Client: The target is a bacterial DUF1016 domain-containing protein, with this sequence: MKEITQPEETNFYSEIKKILASAKTKVNSVVNSAMVEAYWSIGKRIVEEEQKGEAKAKYGSFLIKELSIQLTEEFGRGFSIAIIKNFRQFYLTYSSDESTIQKSYTLCSQLTWSHNRRIMRVTDPKARWYYLEESLNQN

The starting minibinder is: MTEFEAEQILLEVEEEFVDAAEKHGRLERLSGYLSELASTALAEGLSVEETFRKIRREGREFIEAIESQ

Backbone model:
Amino acid sequence: MKEITQPEETNFYSEIKKILASAKTKVNSVVNSAMVEAYWSIGKRIVEEEQKGEAKAKYGSFLIKELSIQLTEEFGRGFSIAIIKNFRQFYLTYSSDESTIQKSYTLCSQLTWSHNRRIMRVTDPKARWYYLEESLNQN
Amino acid sequence: MTEFEAEQILLEVEEEFVDAAEKHGRLERLSGYLSELASTALAEGLSVEETFRKIRREGREFIEAIESQ
């Protein structure tokens, strides 16, 4: 039982470490996906609320400002006016084409927010779609 | 600190530096670096404010380093 050097046990520990590292990566991926889905859903809900006040452009500005204050108070960092506008733009970027909106949601949820933020700034819809698919193939 | 709070810190800090990082083609490296720092801070049980200050400082230093090249 007691041996000074056991190459098989060294490989064994290395394999166990790889399993744990893979699990840690998966946990991070799940958290990221959940947050990206939340950001999309927040953006969608903002757009829906703005549509209720369609004729009142200042209502939209007031809405985002009040949301920033309330979310910051309750949840803390990450809800500046600029960030909430990014959530709104995230949804708007993909919502104009109803035939692809569900696929867009699914694909975007597999990317980090940073990747999504970069891609959503691409103005040409065909280029944006190309980059969305390329990011998933290359991570 | 919770995973939710860590994600919101990353969201805020990355937004502060995203334009500079993208200008130099380093956004993915910045994002990965800060994410690793947040994971470490979470595992070490750092407070939200300690984590924010550390990550923001590291983000600023990262940008200063690439701009000095």

Consultant: Every structure and binding effect here is a computer prediction, not a measurement.

Client: Can you tell me whether F4K+E7D+Q8R damages the interface?

Consultant: Yes, binding likely suffers badly. In the binder's first helix, Phe4 rests against the target's Met35, Phe75 and Phe79, Glu7 touches Val31 and Met35, and Gln8 hydrogen-bonds to Tyr39 and the Arg77 backbone. The mutant has no reliable docked position. Charged lysine probably suits that greasy patch poorly, though any of the replacements could contribute.

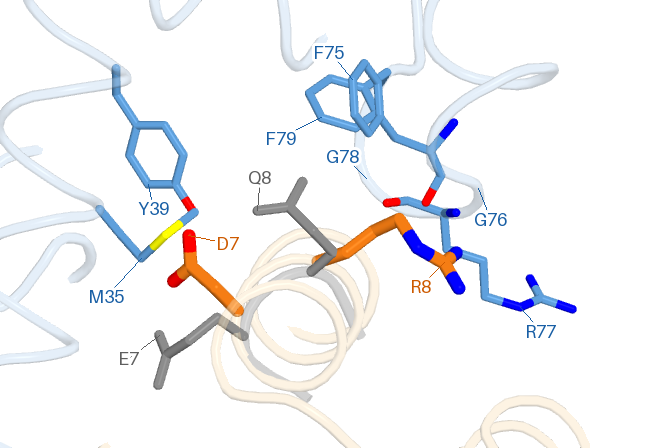
E7D and Q8R overlaid on the starting pose near target Met35, Tyr39 and Arg77, with old side chains gray, new ones orange and target residues blue. In every panel, a dashed line is a polar contact in that particular model; the description keeps to bonds found in a majority of the models.

Client: Tell me what F4L+E49Y does to affinity.

Consultant: It is predicted to lower it sharply, leaving no dependable binding mode. Leucine keeps binder position 4 hydrophobic but lacks the ring that meets the target's phenylalanines. In the third helix, tyrosine cannot reproduce Glu49's salt bridge to target Arg77. Either loss could matter.

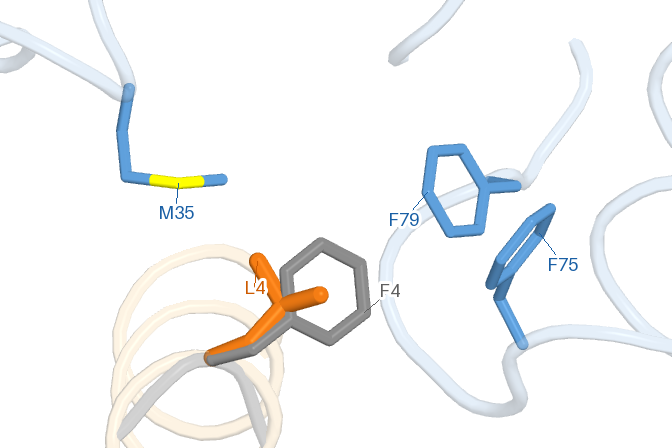
F4L overlaid on the starting pose beside target Met35, Phe75 and Phe79.

Client: Tag F4Y+E49P as better, worse or a tie.

Consultant: Much worse, by prediction, and the binder's placement is uncertain. Tyrosine keeps the ring but brings a polar hydroxyl to the target's hydrophobic patch. Proline removes the Arg77 salt bridge and may distort the binder's third helix, so I can't single out the hydroxyl.

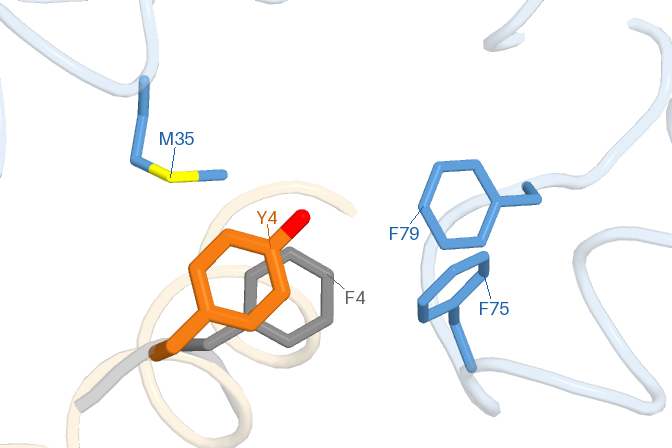
F4Y overlaid on the starting pose beside target Met35, Phe75 and Phe79.

Client: Does E7Y+L10Y+L11I improve complementarity with the target?

Consultant: Yes, predicted binding improves. Where Glu7 touched the target's Val31 and Met35, Tyr7 also reaches Asn32 and Tyr39 and hydrogen-bonds to Asn32. A broad ring with a polar tip plausibly suits this mixed surface. Binder position 10, previously without a stable contact, now grazes Ser114. Ile11 retains only Trp113 from Leu11's wider hydrophobic cluster. Tyr7 looks the likeliest contributor, but all three carry forward into the template, the best design so far.

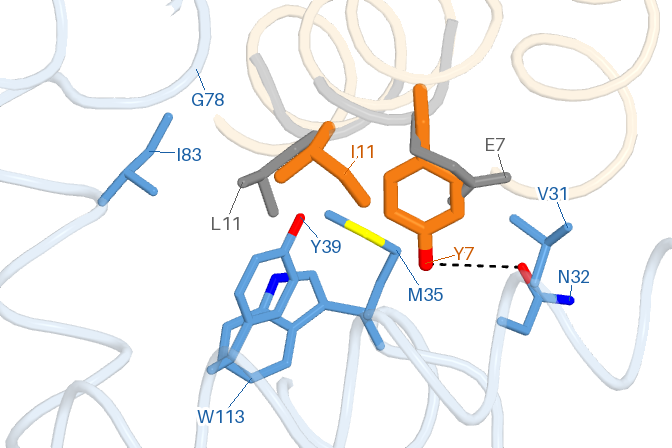
E7Y and L11I near target Val31, Asn32, Met35, Tyr39 and Trp113.

Client: Relative to the template, is I9V+L27F+R53E a tighter or looser binder?

Consultant: Tighter, the predictions say. In the binder's second helix, Leu27 touched target Arg118, while Phe27 covers Ser114 too, and aromatic rings often pair well with arginine. Val9 keeps isoleucine's contact with Arg77, and position 53 has no lasting target contact before or after. Binder Ile11 also picks up Phe87. The credit can't be divided, and this mutant becomes the template.

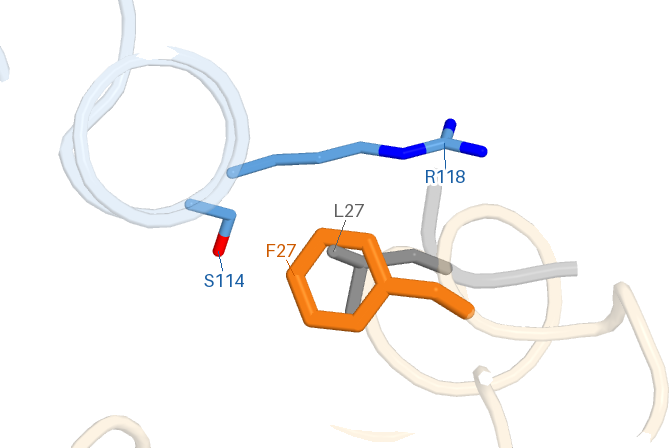
L27F beside target Ser114 and Arg118.

Client: Would Q8H+E22Q+E49D damage the interface?

Consultant: Yes, binding likely suffers. His8 keeps the hydrogen bond to target Tyr39 but loses the one Gln8 now makes to the Gly78 backbone. Neutral Gln22 still touches Arg118, without glutamate's salt bridge, while Asp49 preserves the bridge to Arg77. Binder Tyr7 also lets go of Val31 and Asn32. These losses together may explain the decline.

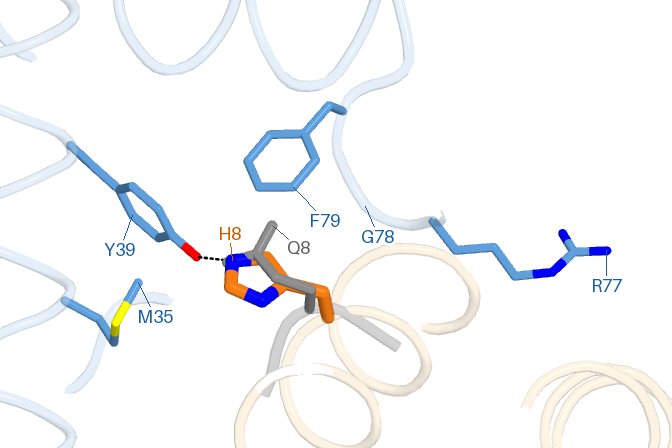
Q8H near target Tyr39, Gly78 and Phe79.

Client: What does I11L+E28T+F52W do to affinity?

Consultant: It lowers predicted affinity substantially. Leu11 keeps the target's Tyr39 and Trp113 but misses Phe87. In the second helix, Thr28 only brushes Arg118, with which Glu28 formed a salt bridge. Trp52, in the third helix, lies against Arg77 as phenylalanine did. Binder Tyr7 and Gln8 lose some packing too. I suspect the missing charge pair and looser fit along the first helix.

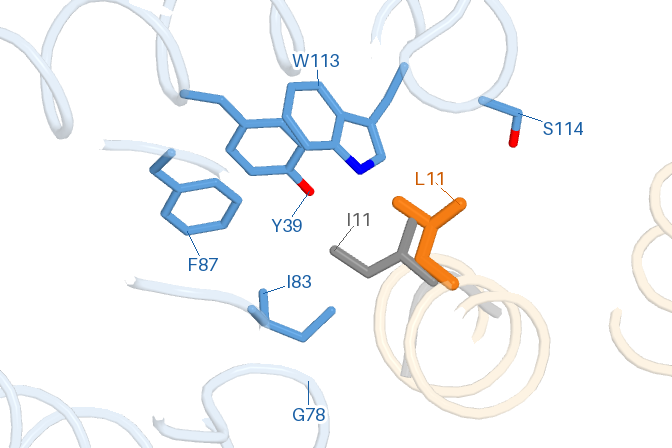
I11L near target Tyr39, Phe87 and Trp113.

Client: Is E3Y+F4V+Q8Y better, worse or a tie?

Consultant: Far worse in the predictions, with no trustworthy pose. Binder Glu3 touched target Val31, and what tyrosine does there is unclear. Valine is probably too small to span the patch that Phe4 covers, and bulky Tyr8 is unlikely to reproduce glutamine's hydrogen bonds to Tyr39 and Gly78.

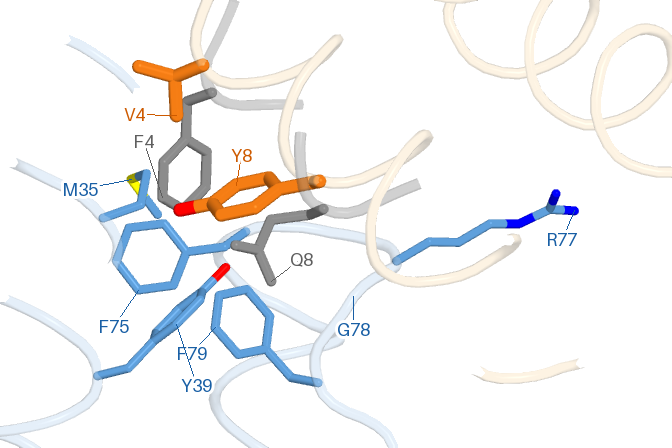
Q8Y and F4V near target Met35, Tyr39, Phe75 and Phe79.

Client: Does D19R+E22L+F27I make for a better fit?

Consultant: No, predicted binding worsens greatly, and no convincing complex emerges. The binder's Asp19 and Glu22 paired with target Arg121 and Arg118. This mutant removes both acids, puts a positive charge beside those arginines, and takes the ring off Ser114 and Arg118. Poor charge matching is a reasonable guess.

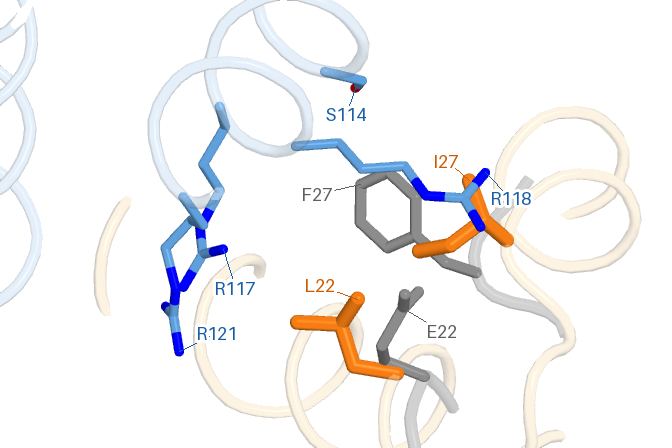
F27I and E22L overlaid on the template's pose near target Ser114, Arg118 and Arg121.

Client: Is E22H+F27T+S31L tighter or looser than the template?

Consultant: Much looser, as modelled, without a settled position on the target. Histidine cannot supply Glu22's negative charge to Arg118, threonine offers far less surface than Phe27, and leucine cannot make binder Ser31's hydrogen bond to Ser114. All three affect one small area of the target, so their effects may compound.

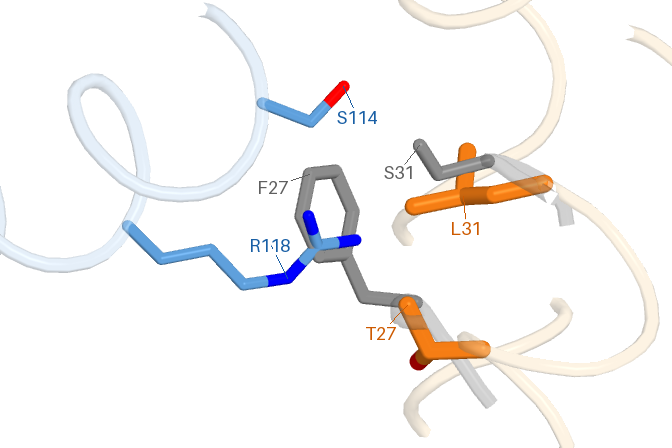
F27T and S31L near target Ser114 and Arg118.

Client: Does E12R+E14S+F27Y harm the interface?

Consultant: Yes, binding likely suffers severely, and the docking is unresolved. Binder Glu12 formed a salt bridge with target Arg77 and a hydrogen bond to the Gly78 backbone, and arginine there could repel Arg77. Serine may be too short for Glu14's hydrogen bond to Ser114. Tyr27 keeps the ring that faced Ser114 and Arg118, making it the mildest change chemically.

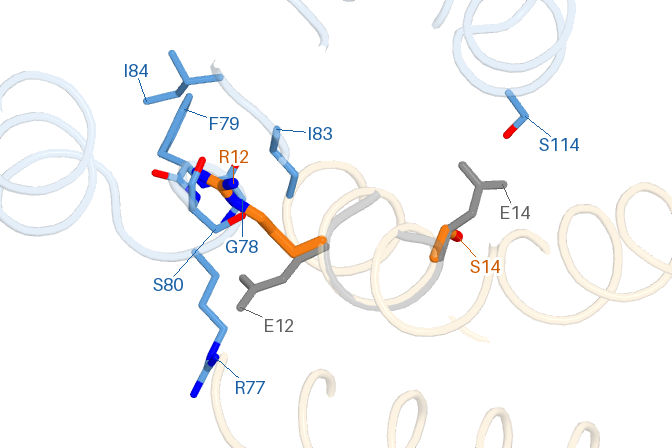
E12R and E14S overlaid on the template's pose near target Arg77, Gly78 and Ser114.

Client: Tell me how F4R+E15K affects affinity.

Consultant: It is expected to lower it, and the binder docks differently. Arg4 leaves Phe4's hydrophobic patch for the target's Tyr130 and Glu133. Glu15 touched Ile83, hydrogen-bonded to Asn86 and paired with Arg117, whereas Lys15 merely skims Gln138. The new salt bridge to Glu133 belongs to another pose, so it says little about improving the original site.

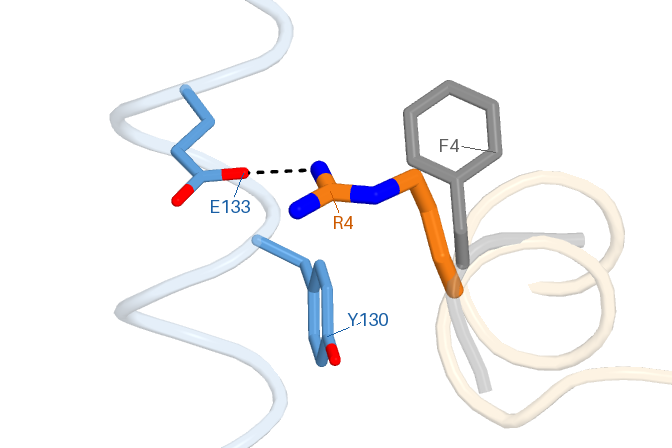
F4R near target Tyr130 and Glu133, with the template overlaid on the mutant's pose.

Client: How would you tag Y7R+Q8V+E49A: better, worse or tie?

Consultant: Worse, by a wide predicted margin. Arg7 hydrogen-bonds to the target's Asn28 and Asn32 but gives up tyrosine's packing against Tyr39 and Trp113. Val8 loses glutamine's hydrogen bonds and makes only glancing contact, and Ala49 drops the Arg77 salt bridge. One extra polar partner apparently cannot offset all that.

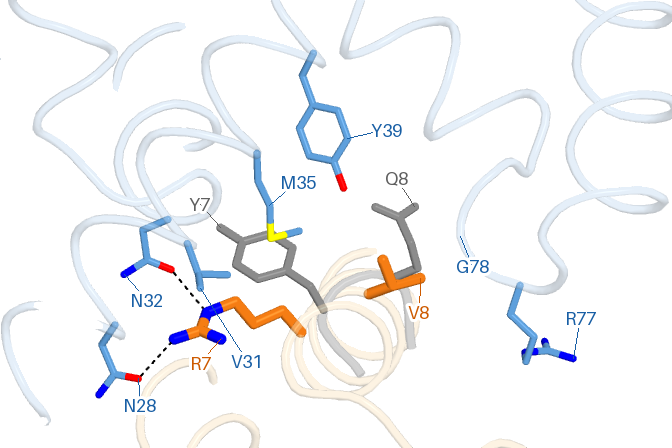
Y7R and Q8V near target Asn28, Asn32, Tyr39 and Gly78.

Client: Does H24Y+E36K+F52W improve complementarity?

Consultant: Yes, computed binding improves, and this becomes the template. Binder positions 24 and 36 make no consistent target contact before or after, and Trp52 takes over Phe52's place against Arg77. Binder Ile11 gains Ile83, but Val9 and Glu12 lose Arg77, salt bridge included, so the contacts don't clearly explain the gain. It does suggest that F52W alone wasn't the trouble in I11L+E28T+F52W.

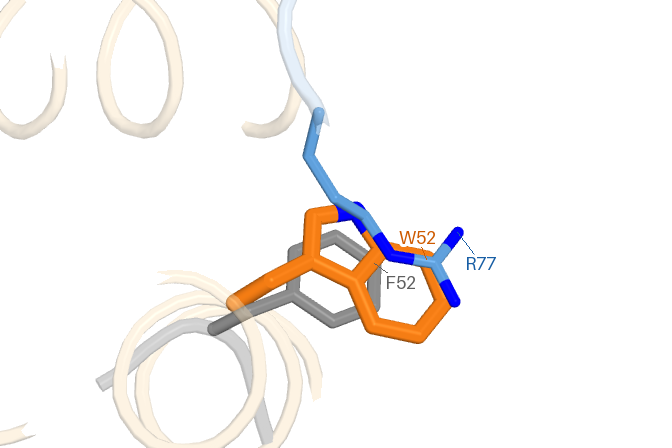
F52W beside target Arg77.

Client: Against the template, is E3T+F27Y tighter or looser?

Consultant: Tighter, by prediction, so both replacements carry forward. Thr3 touches target Val31 as glutamate did. Tyr27 keeps phenylalanine's packing and adds hydrogen bonds to the backbone of Ser114 and Arg118. Binder Glu15 and Asp19 gain salt bridges to Arg121 and Arg117 respectively, though Tyr10 loses a hydrogen bond to Ser114. The added hydroxyl plausibly helps, which points to the other two replacements as the problem in E12R+E14S+F27Y.

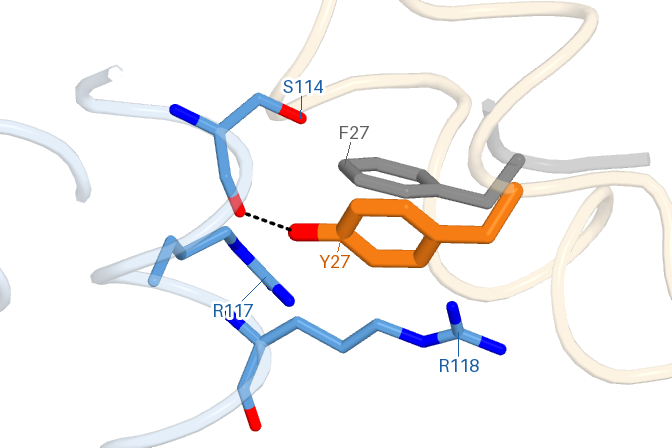
F27Y near target Ser114, Arg117 and Arg118.

Client: Can you tell me whether T3E+Q8E+Y27A damages the interface?

Consultant: Yes, binding likely suffers heavily, with no credible pose remaining. Glu3, by target Val31, was tolerated in earlier templates, so I suspect the others. Glu8 lacks the amide hydrogens that glutamine can donate near Tyr39 and Gly78, and Ala27 removes both the ring and the hydroxyl from Ser114 and Arg118.

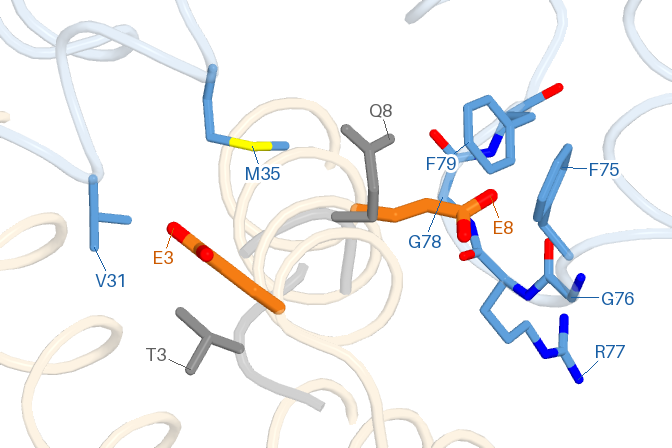
Q8E and T3E overlaid on the template's pose near target Val31, Met35 and Gly78.

Client: Which design comes out best overall?

Consultant: The template produced by E3T+F27Y, which is predicted to bind far better than the start, with a confidently modelled interface. Relative to the start it carries E3T+E7Y+I9V+L10Y+L11I+H24Y+L27Y+E36K+F52W+R53E.

Its sequence is: MTTFEAYQVYIEVEEEFVDAAEKYGRYERLSGYLSKLASTALAEGLSVEETWEKIRREGREFIEAIESQ

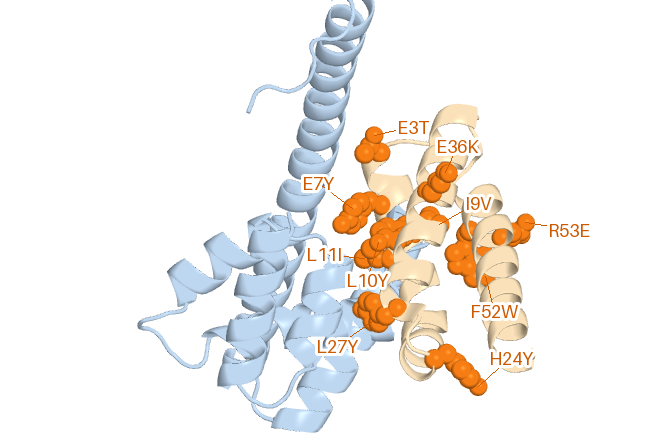
The final complex, with the target pale blue, the binder pale orange and side chains that differ from the start as orange spheres.

Client: What does this target want from a binder?

Consultant: The predictions favor a first helix that lays hydrophobic side chains along the target: Phe4 on Met35 and Phe79, Tyr7 reaching from Val31 to Trp113, and Ile11 among Tyr39, Ile83, Phe87 and Trp113. Between them, Gln8 supplies a neutral amide for Tyr39 and the Gly78 backbone.

They also favor acids facing the target's arginines: Glu15 and Asp19 by Arg117, with Glu15 also reaching Arg121, Glu22 and Glu28 by Arg118, and Glu49 by Arg77. Aromatic rings complement these, with Tyr27 on Arg118 and Trp52 on Arg77. Hydrogen bonds complete the fit, from binder Glu12 to target Ser80 and from Glu14 and Ser31 to Ser114.

The predictions discourage positive charges at binder positions 12, 15 and 19, stripping away the acids, and shrinking the rings at 7 and 27. Every mutant that replaces Phe4 or Gln8 also fares worse. Since replacements always come in groups, these preferences are inferences, and no single one is established in isolation.